# Designing a Minibinder for a Four-Helix Bundle

The surface that this binder covers is a mostly helical face of a four-helix bundle protein from the Microgenomates group, where nonpolar side chains lie alongside acidic and basic ones. The binder, a 64-residue minibinder, meets it mainly through its first and third helices.

Target sequence: MIRDVTDLEVYKESLRLLPDLYNFTKKLPKSEYDLVLQVKRSSKSIASNISEGFAKRVSDKEFKRFLKIAIGSSDEVITHLRMIAIVQPKLFLEAKNLAEKYKVLSKRINSLHTHWQSGGTF

Starting binder sequence: MLKINNLTPEMKKELMSFLAIWQKKQSNDEPLDTTVESAIKMGFSEDTAKIIEKVVSVWNKLSQ

Predicted starting complex, target first:
Amino acid sequence: MIRDVTDLEVYKESLRLLPDLYNFTKKLPKSEYDLVLQVKRSSKSIASNISEGFAKRVSDKEFKRFLKIAIGSSDEVITHLRMIAIVQPKLFLEAKNLAEKYKVLSKRINSLHTHWQSGGTF
Amino acid sequence: MLKINNLTPEMKKELMSFLAIWQKKQSNDEPLDTTVESAIKMGFSEDTAKIIEKVVSVWNKLSQ
């Protein structure tokens, strides 16, 4: 039974990826600072939207709405990682590997969105 | 490896817009035609359209 947002695998994974993403962004030059800020903001928004939706889960519709917002945040992270790979070709493979991890996370959030029912047996 | 020289701020803005469209289409399991001709029809400059086609090709190749 799911009683706490920390019981959700998608929430745990969204937090688990943050250190890897933050450490990766340290490799970008100062001239790309705006890109660093944007990708960090989007990455944190995944977890915060999952958590806010979970707090409102008495309404299945509200939880699912925030899960869709979290997917949008994950898509934003992937978009920014692709831009990083373009402007910093030396980081291409690492950026792509991180983008694939967020793509997996997005699919798992979508699965939770699709299958969520009141009672939290997921 | 992907090599792109002389990215202007305007080209970076166009490219970011394309990358957002591309990921949105992928998240929805929708196809996206990424040829130069299609990118120009979407409103991107010819220079950016050429970059788009190259970027998508390199990215997809490394996924295999």

All structures and outcomes here come from computation, not from experiment. Each round makes one or more replacements in the template, meaning the best binder so far, and is judged against it.

## Binder helices 1 and 3

Problem: Lys12Arg alters a helix 1 lysine that forms a salt bridge with target Glu32 and rests against Met83. Compared with the template, is predicted binding improved?

Solution: Yes, it improves, and Arg12 enters the template. Arginine has the same two partners, so the contacts alone do not explain the gain. Its broader charged group may engage the glutamate more easily.

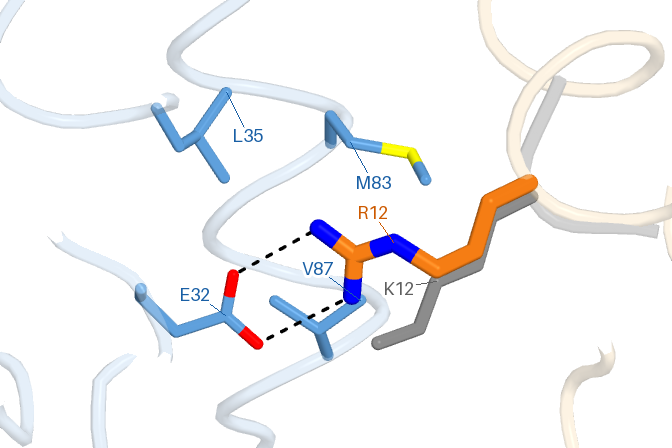
Lys12Arg, with the old side chain in gray, the new one in orange, and target Glu32, Leu35, Met83 and Val87 in blue. Each close-up shows one of several predicted models, with close polar atoms joined by dashes; the text goes by what most predictions agree on, which may be fewer bonds.

Problem: Trp59 in binder helix 3 lies against target Arg82, Phe92, Lys96 and Ala99, with a backbone hydrogen bond to Lys96. The binder's loop residue Ser63 also hydrogen-bonds to that lysine. What happens with Trp59Phe and Ser63Gln?

Solution: Predicted binding stays about level, and the template stands. Phe59 meets target Arg82, Ala85, Ile86 and Phe92, while Gln63 only grazes Lys96 and Lys103. The smaller ring's new contacts may offset those lost.

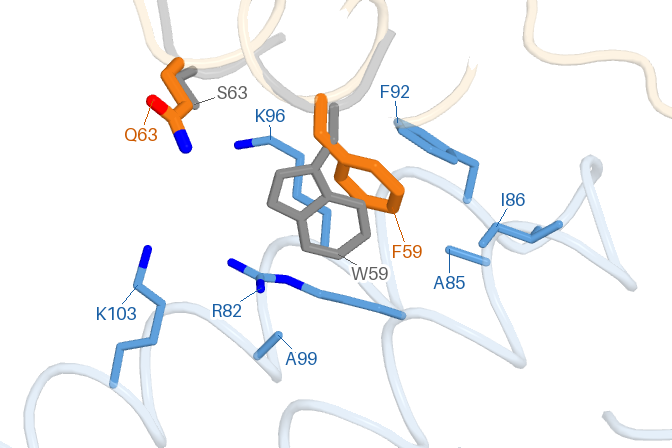
Trp59Phe and Ser63Gln with target Arg82, Ile86, Phe92 and Lys96.

Problem: Gln23 in binder helix 1 hydrogen-bonds to target Asp75 and Arg82 and leans on Asp75 and Ile78. Does Gln23Thr sacrifice predicted binding strength?

Solution: No, computed strength improves greatly, and Thr23 is carried forward. It still sits against target Asp75 and Ile78 but hydrogen-bonds to Thr79 and Arg82. A short, branched side chain probably makes these bonds with less loss of flexibility.

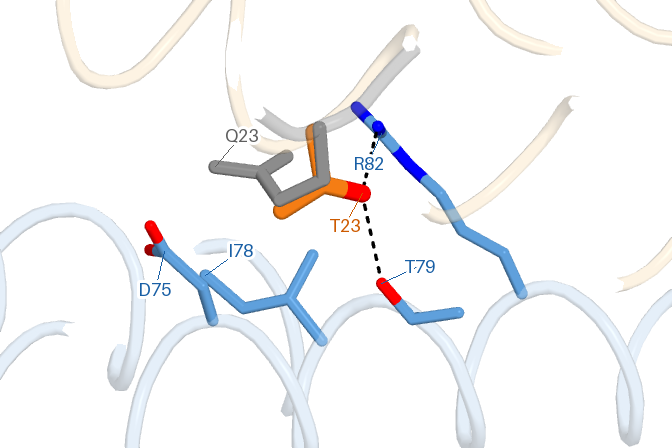
Gln23Thr with target Asp75, Ile78, Thr79 and Arg82.

Problem: Thr23Glu replaces that threonine, and Ser27Asn replaces a serine one turn along that hydrogen-bonds to target Asp75. Is complex formation favoured or disfavoured?

Solution: It is predicted to be strongly disfavoured, so both are dropped. Glu23 forms salt bridges with target Arg82 and Lys103, and Asn27 hydrogen-bonds to Asp75 and Lys103. However, Glu23 loses the bond to target Thr79 and brings negative charge close to Asp75. Repulsion is a plausible cause, though neither replacement is tested alone.

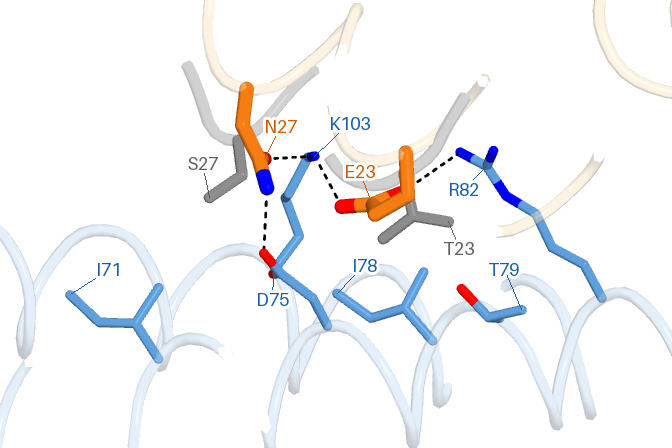
Thr23Glu and Ser27Asn with target Asp75, Thr79, Arg82 and Lys103.

## Around target Glu32, Met83 and Phe92

Problem: Arg12Val changes the binder's partner for target Glu32, while Leu62Ile changes a loop residue touching target Phe92, Leu93 and Lys96. Is this version expected to bind better than the template?

Solution: No, predicted binding declines, and the pair is set aside. Val12 only brushes target Met83, Ile62 keeps Phe92 and Lys96 but not Leu93, and binder Leu15 loses contact with target Ile86. Either the missing salt bridge or the looser packing could be responsible.

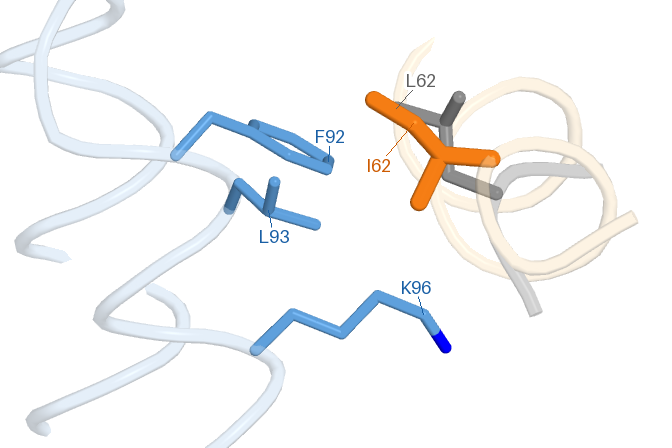
Leu62Ile with target Phe92, Leu93 and Lys96.

Problem: Leu15 in binder helix 1 nestles against target Met83 and Ile86. What happens when the binder carries Leu15Gln?

Solution: Modelled binding deteriorates sharply, so leucine stays. Gln15 retains only target Met83, while binder Leu2 and Leu62 lose target Ile86 and Leu93, respectively. A polar amide probably suits this greasy patch poorly, since it gives up water without gaining hydrogen bonds.

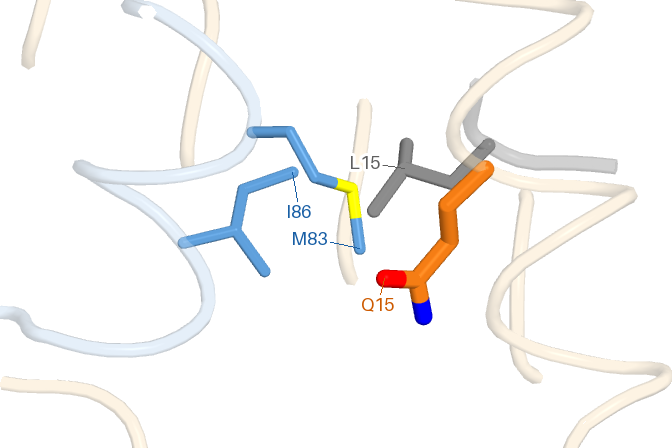
Leu15Gln with target Met83 and Ile86.

## Around target Thr79 and Arg82

Problem: Ala20 in binder helix 1 makes only glancing contact with target Thr79. Does Ala20Lys sacrifice predicted binding strength?

Solution: No, computed strength is preserved, and the template is unchanged. Lysine likewise just skims target Thr79, suggesting a peripheral position. A hydrogen bond appears between binder Ser63 and target Lys96 without evident benefit.

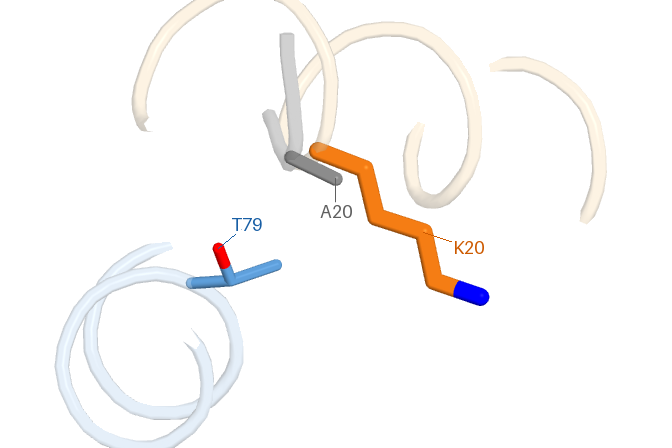
Ala20Lys beside target Thr79.

Problem: Gln26 in binder helix 1 hydrogen-bonds to target Arg82. Is complex formation favoured or disfavoured by Gln26Asp?

Solution: Neither, according to the prediction, so this round leaves the template alone. Asp26 forms salt bridges with target Arg82 and Lys103. The cost of stripping water from the charges may cancel their attraction.

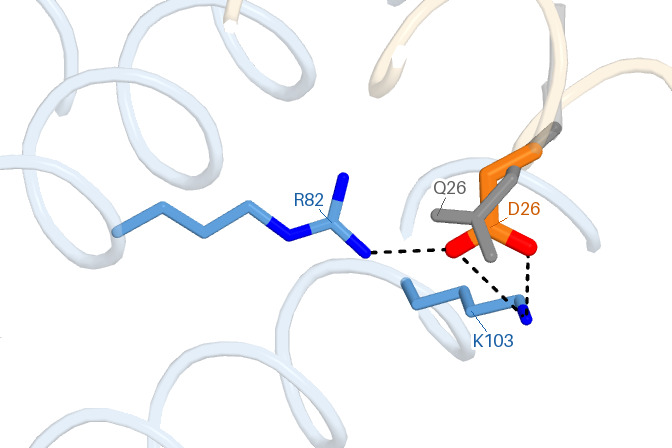
Gln26Asp with target Arg82 and Lys103.

Problem: Met16Trp alters a helix 1 residue touching target Met83, and Trp59Glu replaces the ring lying against target Arg82, Phe92, Lys96 and Ala99. Does predicted binding improve on the template?

Solution: No, it declines steeply, and neither is kept. Trp16 contacts target Thr79, His80 and Met83 and hydrogen-bonds to the histidine. Glu59 trades the ring's packing for salt bridges with target Arg82 and Lys103. Losing that aromatic surface is probably costly, although the bulk of Trp16 may also matter.

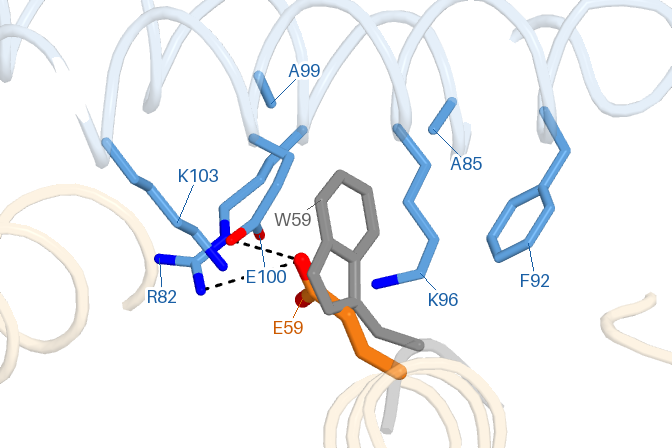
Trp59Glu with target Arg82, Phe92, Lys96, Ala99 and Lys103.

## Target Met83, Ile86 and the interface rim

Problem: Binder Arg12 pairs with target Glu32, while Asp29, in a binder loop, hardly reaches target Lys107. What happens with Arg12Tyr and Asp29Trp?

Solution: Binding is expected to deteriorate, and the template stands. Tyr12 settles against target Met83 and Trp29 against Lys107. This packing may not repay the lost salt bridge, but the two effects cannot be separated here.

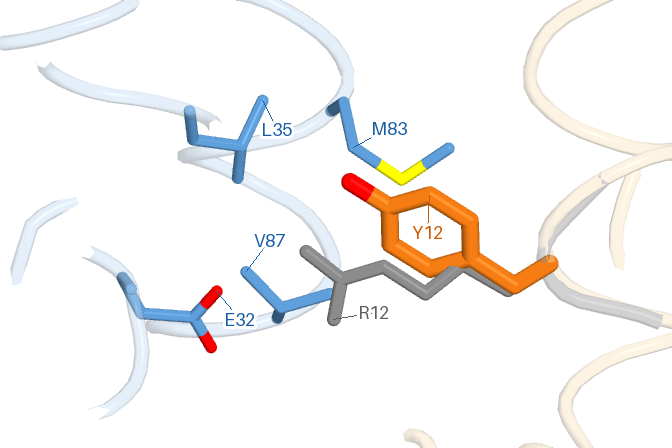
Arg12Tyr with target Glu32, Leu35, Met83 and Val87.

Problem: Leu19 in binder helix 1 presses against target Arg82, Met83 and Ile86. Does Leu19Ala sacrifice predicted binding strength?

Solution: No, modelled strength is roughly preserved, though the template keeps leucine. Ala19 has only faint contact with target Thr79, Arg82 and Met83. Other binder residues may compensate: Ile4 takes over from Leu2 on target Ile86, Met16 reaches target His80, and Trp22 gains a backbone hydrogen bond with target Arg82.

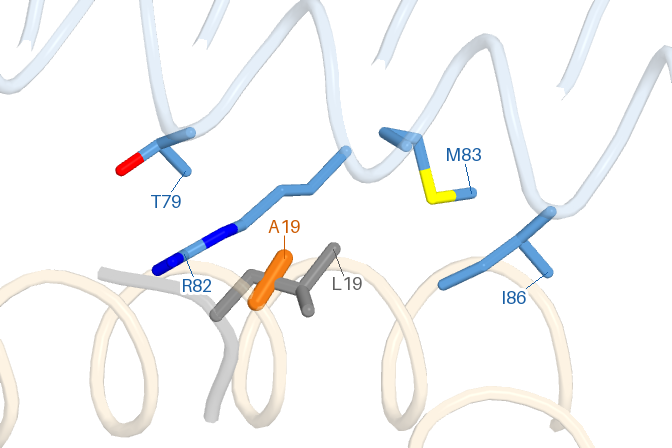
Leu19Ala with target Thr79, Arg82, Met83 and Ile86.

Problem: Leu15Met replaces the leucine that covers target Met83 and Ile86. Is complex formation favoured or disfavoured?

Solution: Neither; predicted formation is essentially unaffected, and Leu15 remains. Methionine covers the same two residues, probably because it is similarly sized and nonpolar. Binder Ile4 again relieves Leu2 at target Ile86, and binder Ser63 hydrogen-bonds to target Lys96.

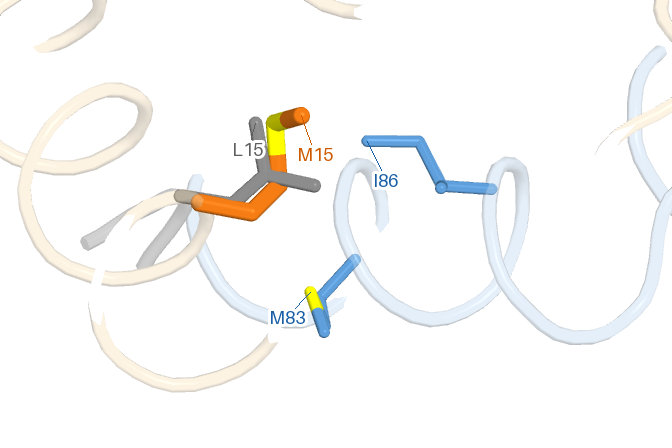
Leu15Met with target Met83 and Ile86.

## Target Asp75 and Glu32

Problem: Binder Thr23 sits against target Asp75 and Ile78 and hydrogen-bonds to Thr79 and Arg82, while binder Ser27 bonds to target Asp75. Are Thr23Arg and Ser27Thr together predicted to improve binding?

Solution: No, predicted binding declines drastically, and both are discarded. The binder cannot be placed reliably on the target, so no new contacts can be described. Arginine may be too long for the site or repelled by target Arg82, but this is conjecture, and Thr27 could contribute.

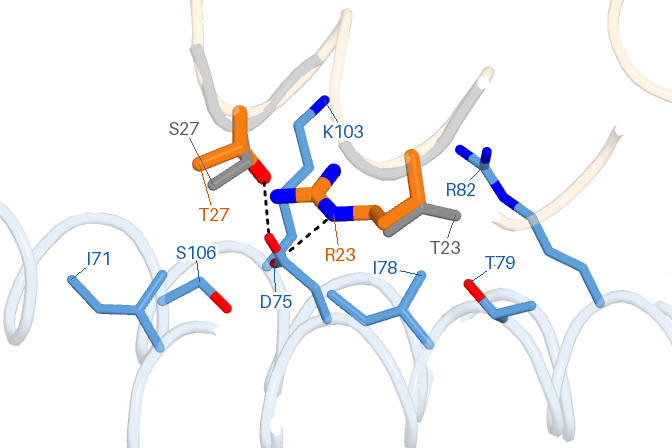
Thr23Arg and Ser27Thr with target Asp75, Ile78, Thr79 and Arg82.

Problem: Arg12Met, alone in this round, replaces the arginine paired with target Glu32. What happens to binding?

Solution: Computed binding deteriorates, so arginine stays. Met12 merely brushes target Met83 and Val87. This isolates position 12 and suggests that its positive charge matters, in keeping with the valine and tyrosine rounds.

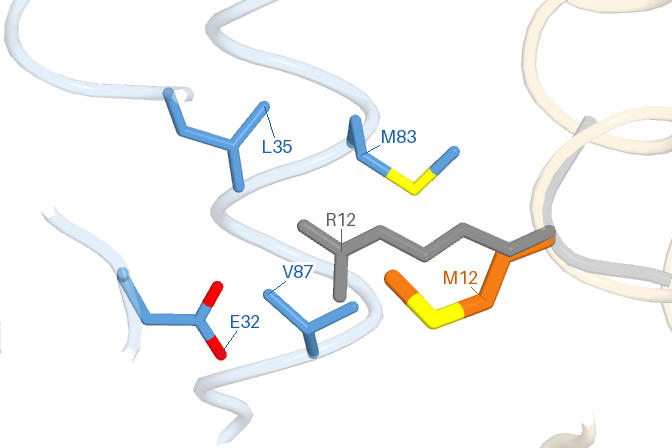
Arg12Met with target Glu32, Leu35, Met83 and Val87.

Problem: Binder Gln26 and Ser27 hydrogen-bond to target Arg82 and Asp75, respectively. Does combining Gln26Asp with Ser27Val sacrifice predicted binding strength?

Solution: No, computed strength improves, and both join the template. Asp26 forms salt bridges with target Arg82 and Lys103 and also lies against that lysine. Val27 exchanges the bond to target Asp75 for packing against Ser106, while binder Leu62 loses target Leu93. Since Gln26Asp alone is neutral, the gain probably depends on valine, by itself or together with the aspartate.

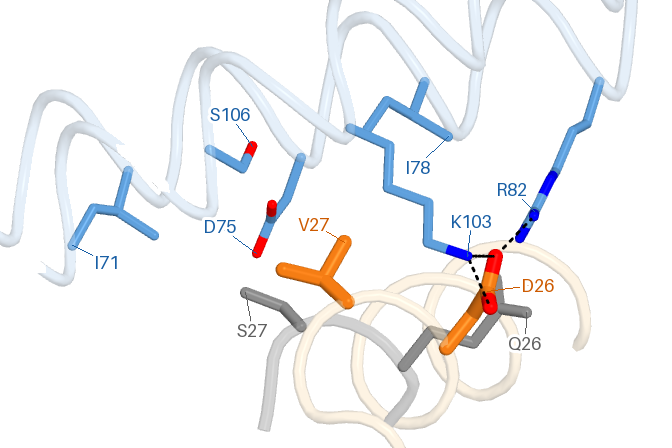
Gln26Asp and Ser27Val with target Asp75, Arg82, Lys103 and Ser106.

## Binder loops and helix 1

Problem: Met1Gln and Asp33Lys change two binder loop residues that have no lasting contact with the target. Is complex formation favoured or disfavoured?

Solution: Neither; modelled formation is about the same, and the template stands. The new residues also make no consistent contact, which probably explains the indifference.

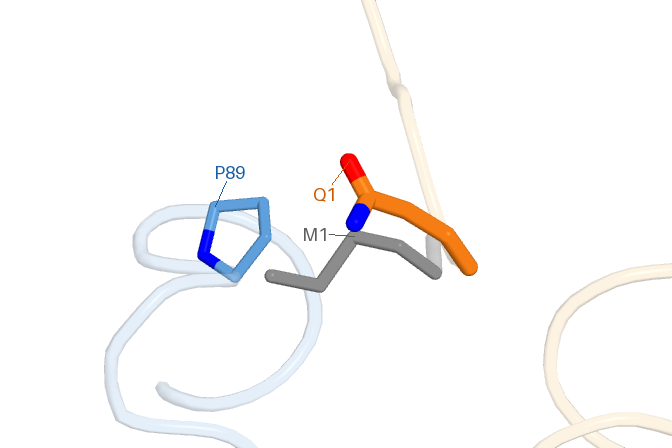
Met1Gln with target Pro89.

Problem: Leu15Glu changes the helix 1 leucine resting on target Met83 and Ile86. Compared with the template, is predicted binding improved?

Solution: No, it declines, and leucine is retained. Glu15 scarcely reaches either partner. Binder Met1 gains contact with target Phe92, but binder Trp59 loses its backbone hydrogen bond to target Lys96. As with glutamine, a polar group seems ill suited to this patch, though the contacts do not explain why glutamine's setback, on an earlier template, is larger.

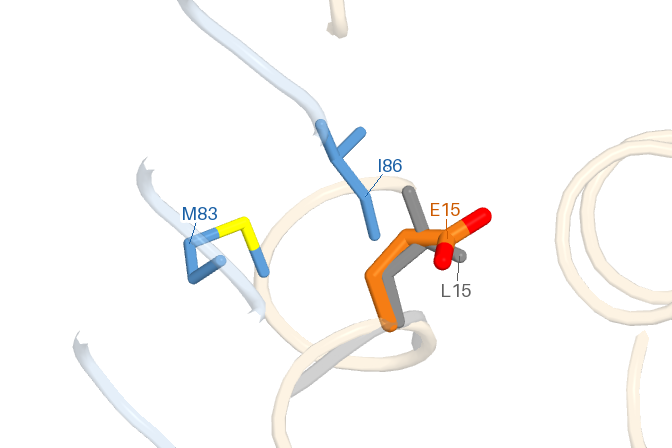
Leu15Glu with target Met83 and Ile86.

## The whole interface

The best design of the series carries Lys12Arg, Gln23Thr, Gln26Asp and Ser27Val. It is predicted to bind far better than the start, and its interface is modelled with confidence.

Final binder sequence: MLKINNLTPEMRKELMSFLAIWTKKDVNDEPLDTTVESAIKMGFSEDTAKIIEKVVSVWNKLSQ

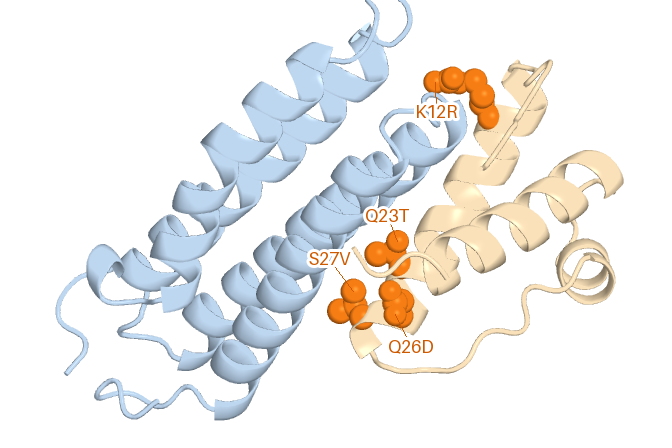
The final complex, with the target in pale blue, the binder in pale orange and side chains that differ from the start as orange spheres.

Along binder helix 1, the predictions favour a positive charge at position 12, preferably arginine, for target Glu32, and leucine or methionine at 15 for target Met83 and Ile86. They favour a compact threonine at 23, hydrogen-bonded to target Thr79 and Arg82. Valine at 27, against target Ser106, does well alongside aspartate at 26, which faces target Arg82 and Lys103. In helix 3, paired replacements suggest keeping an aromatic ring at 59 against target Arg82 and Phe92. Binder positions 1, 19, 20 and 33 tolerate the replacements tried.

The predictions argue against uncharged residues at 12 and polar ones at 15 and, less certainly, against long charged side chains at 23 or glutamate at 59. Extra salt bridges alone do not assure a predicted gain on this target, especially when they displace nonpolar packing or put an acid beside its Asp75.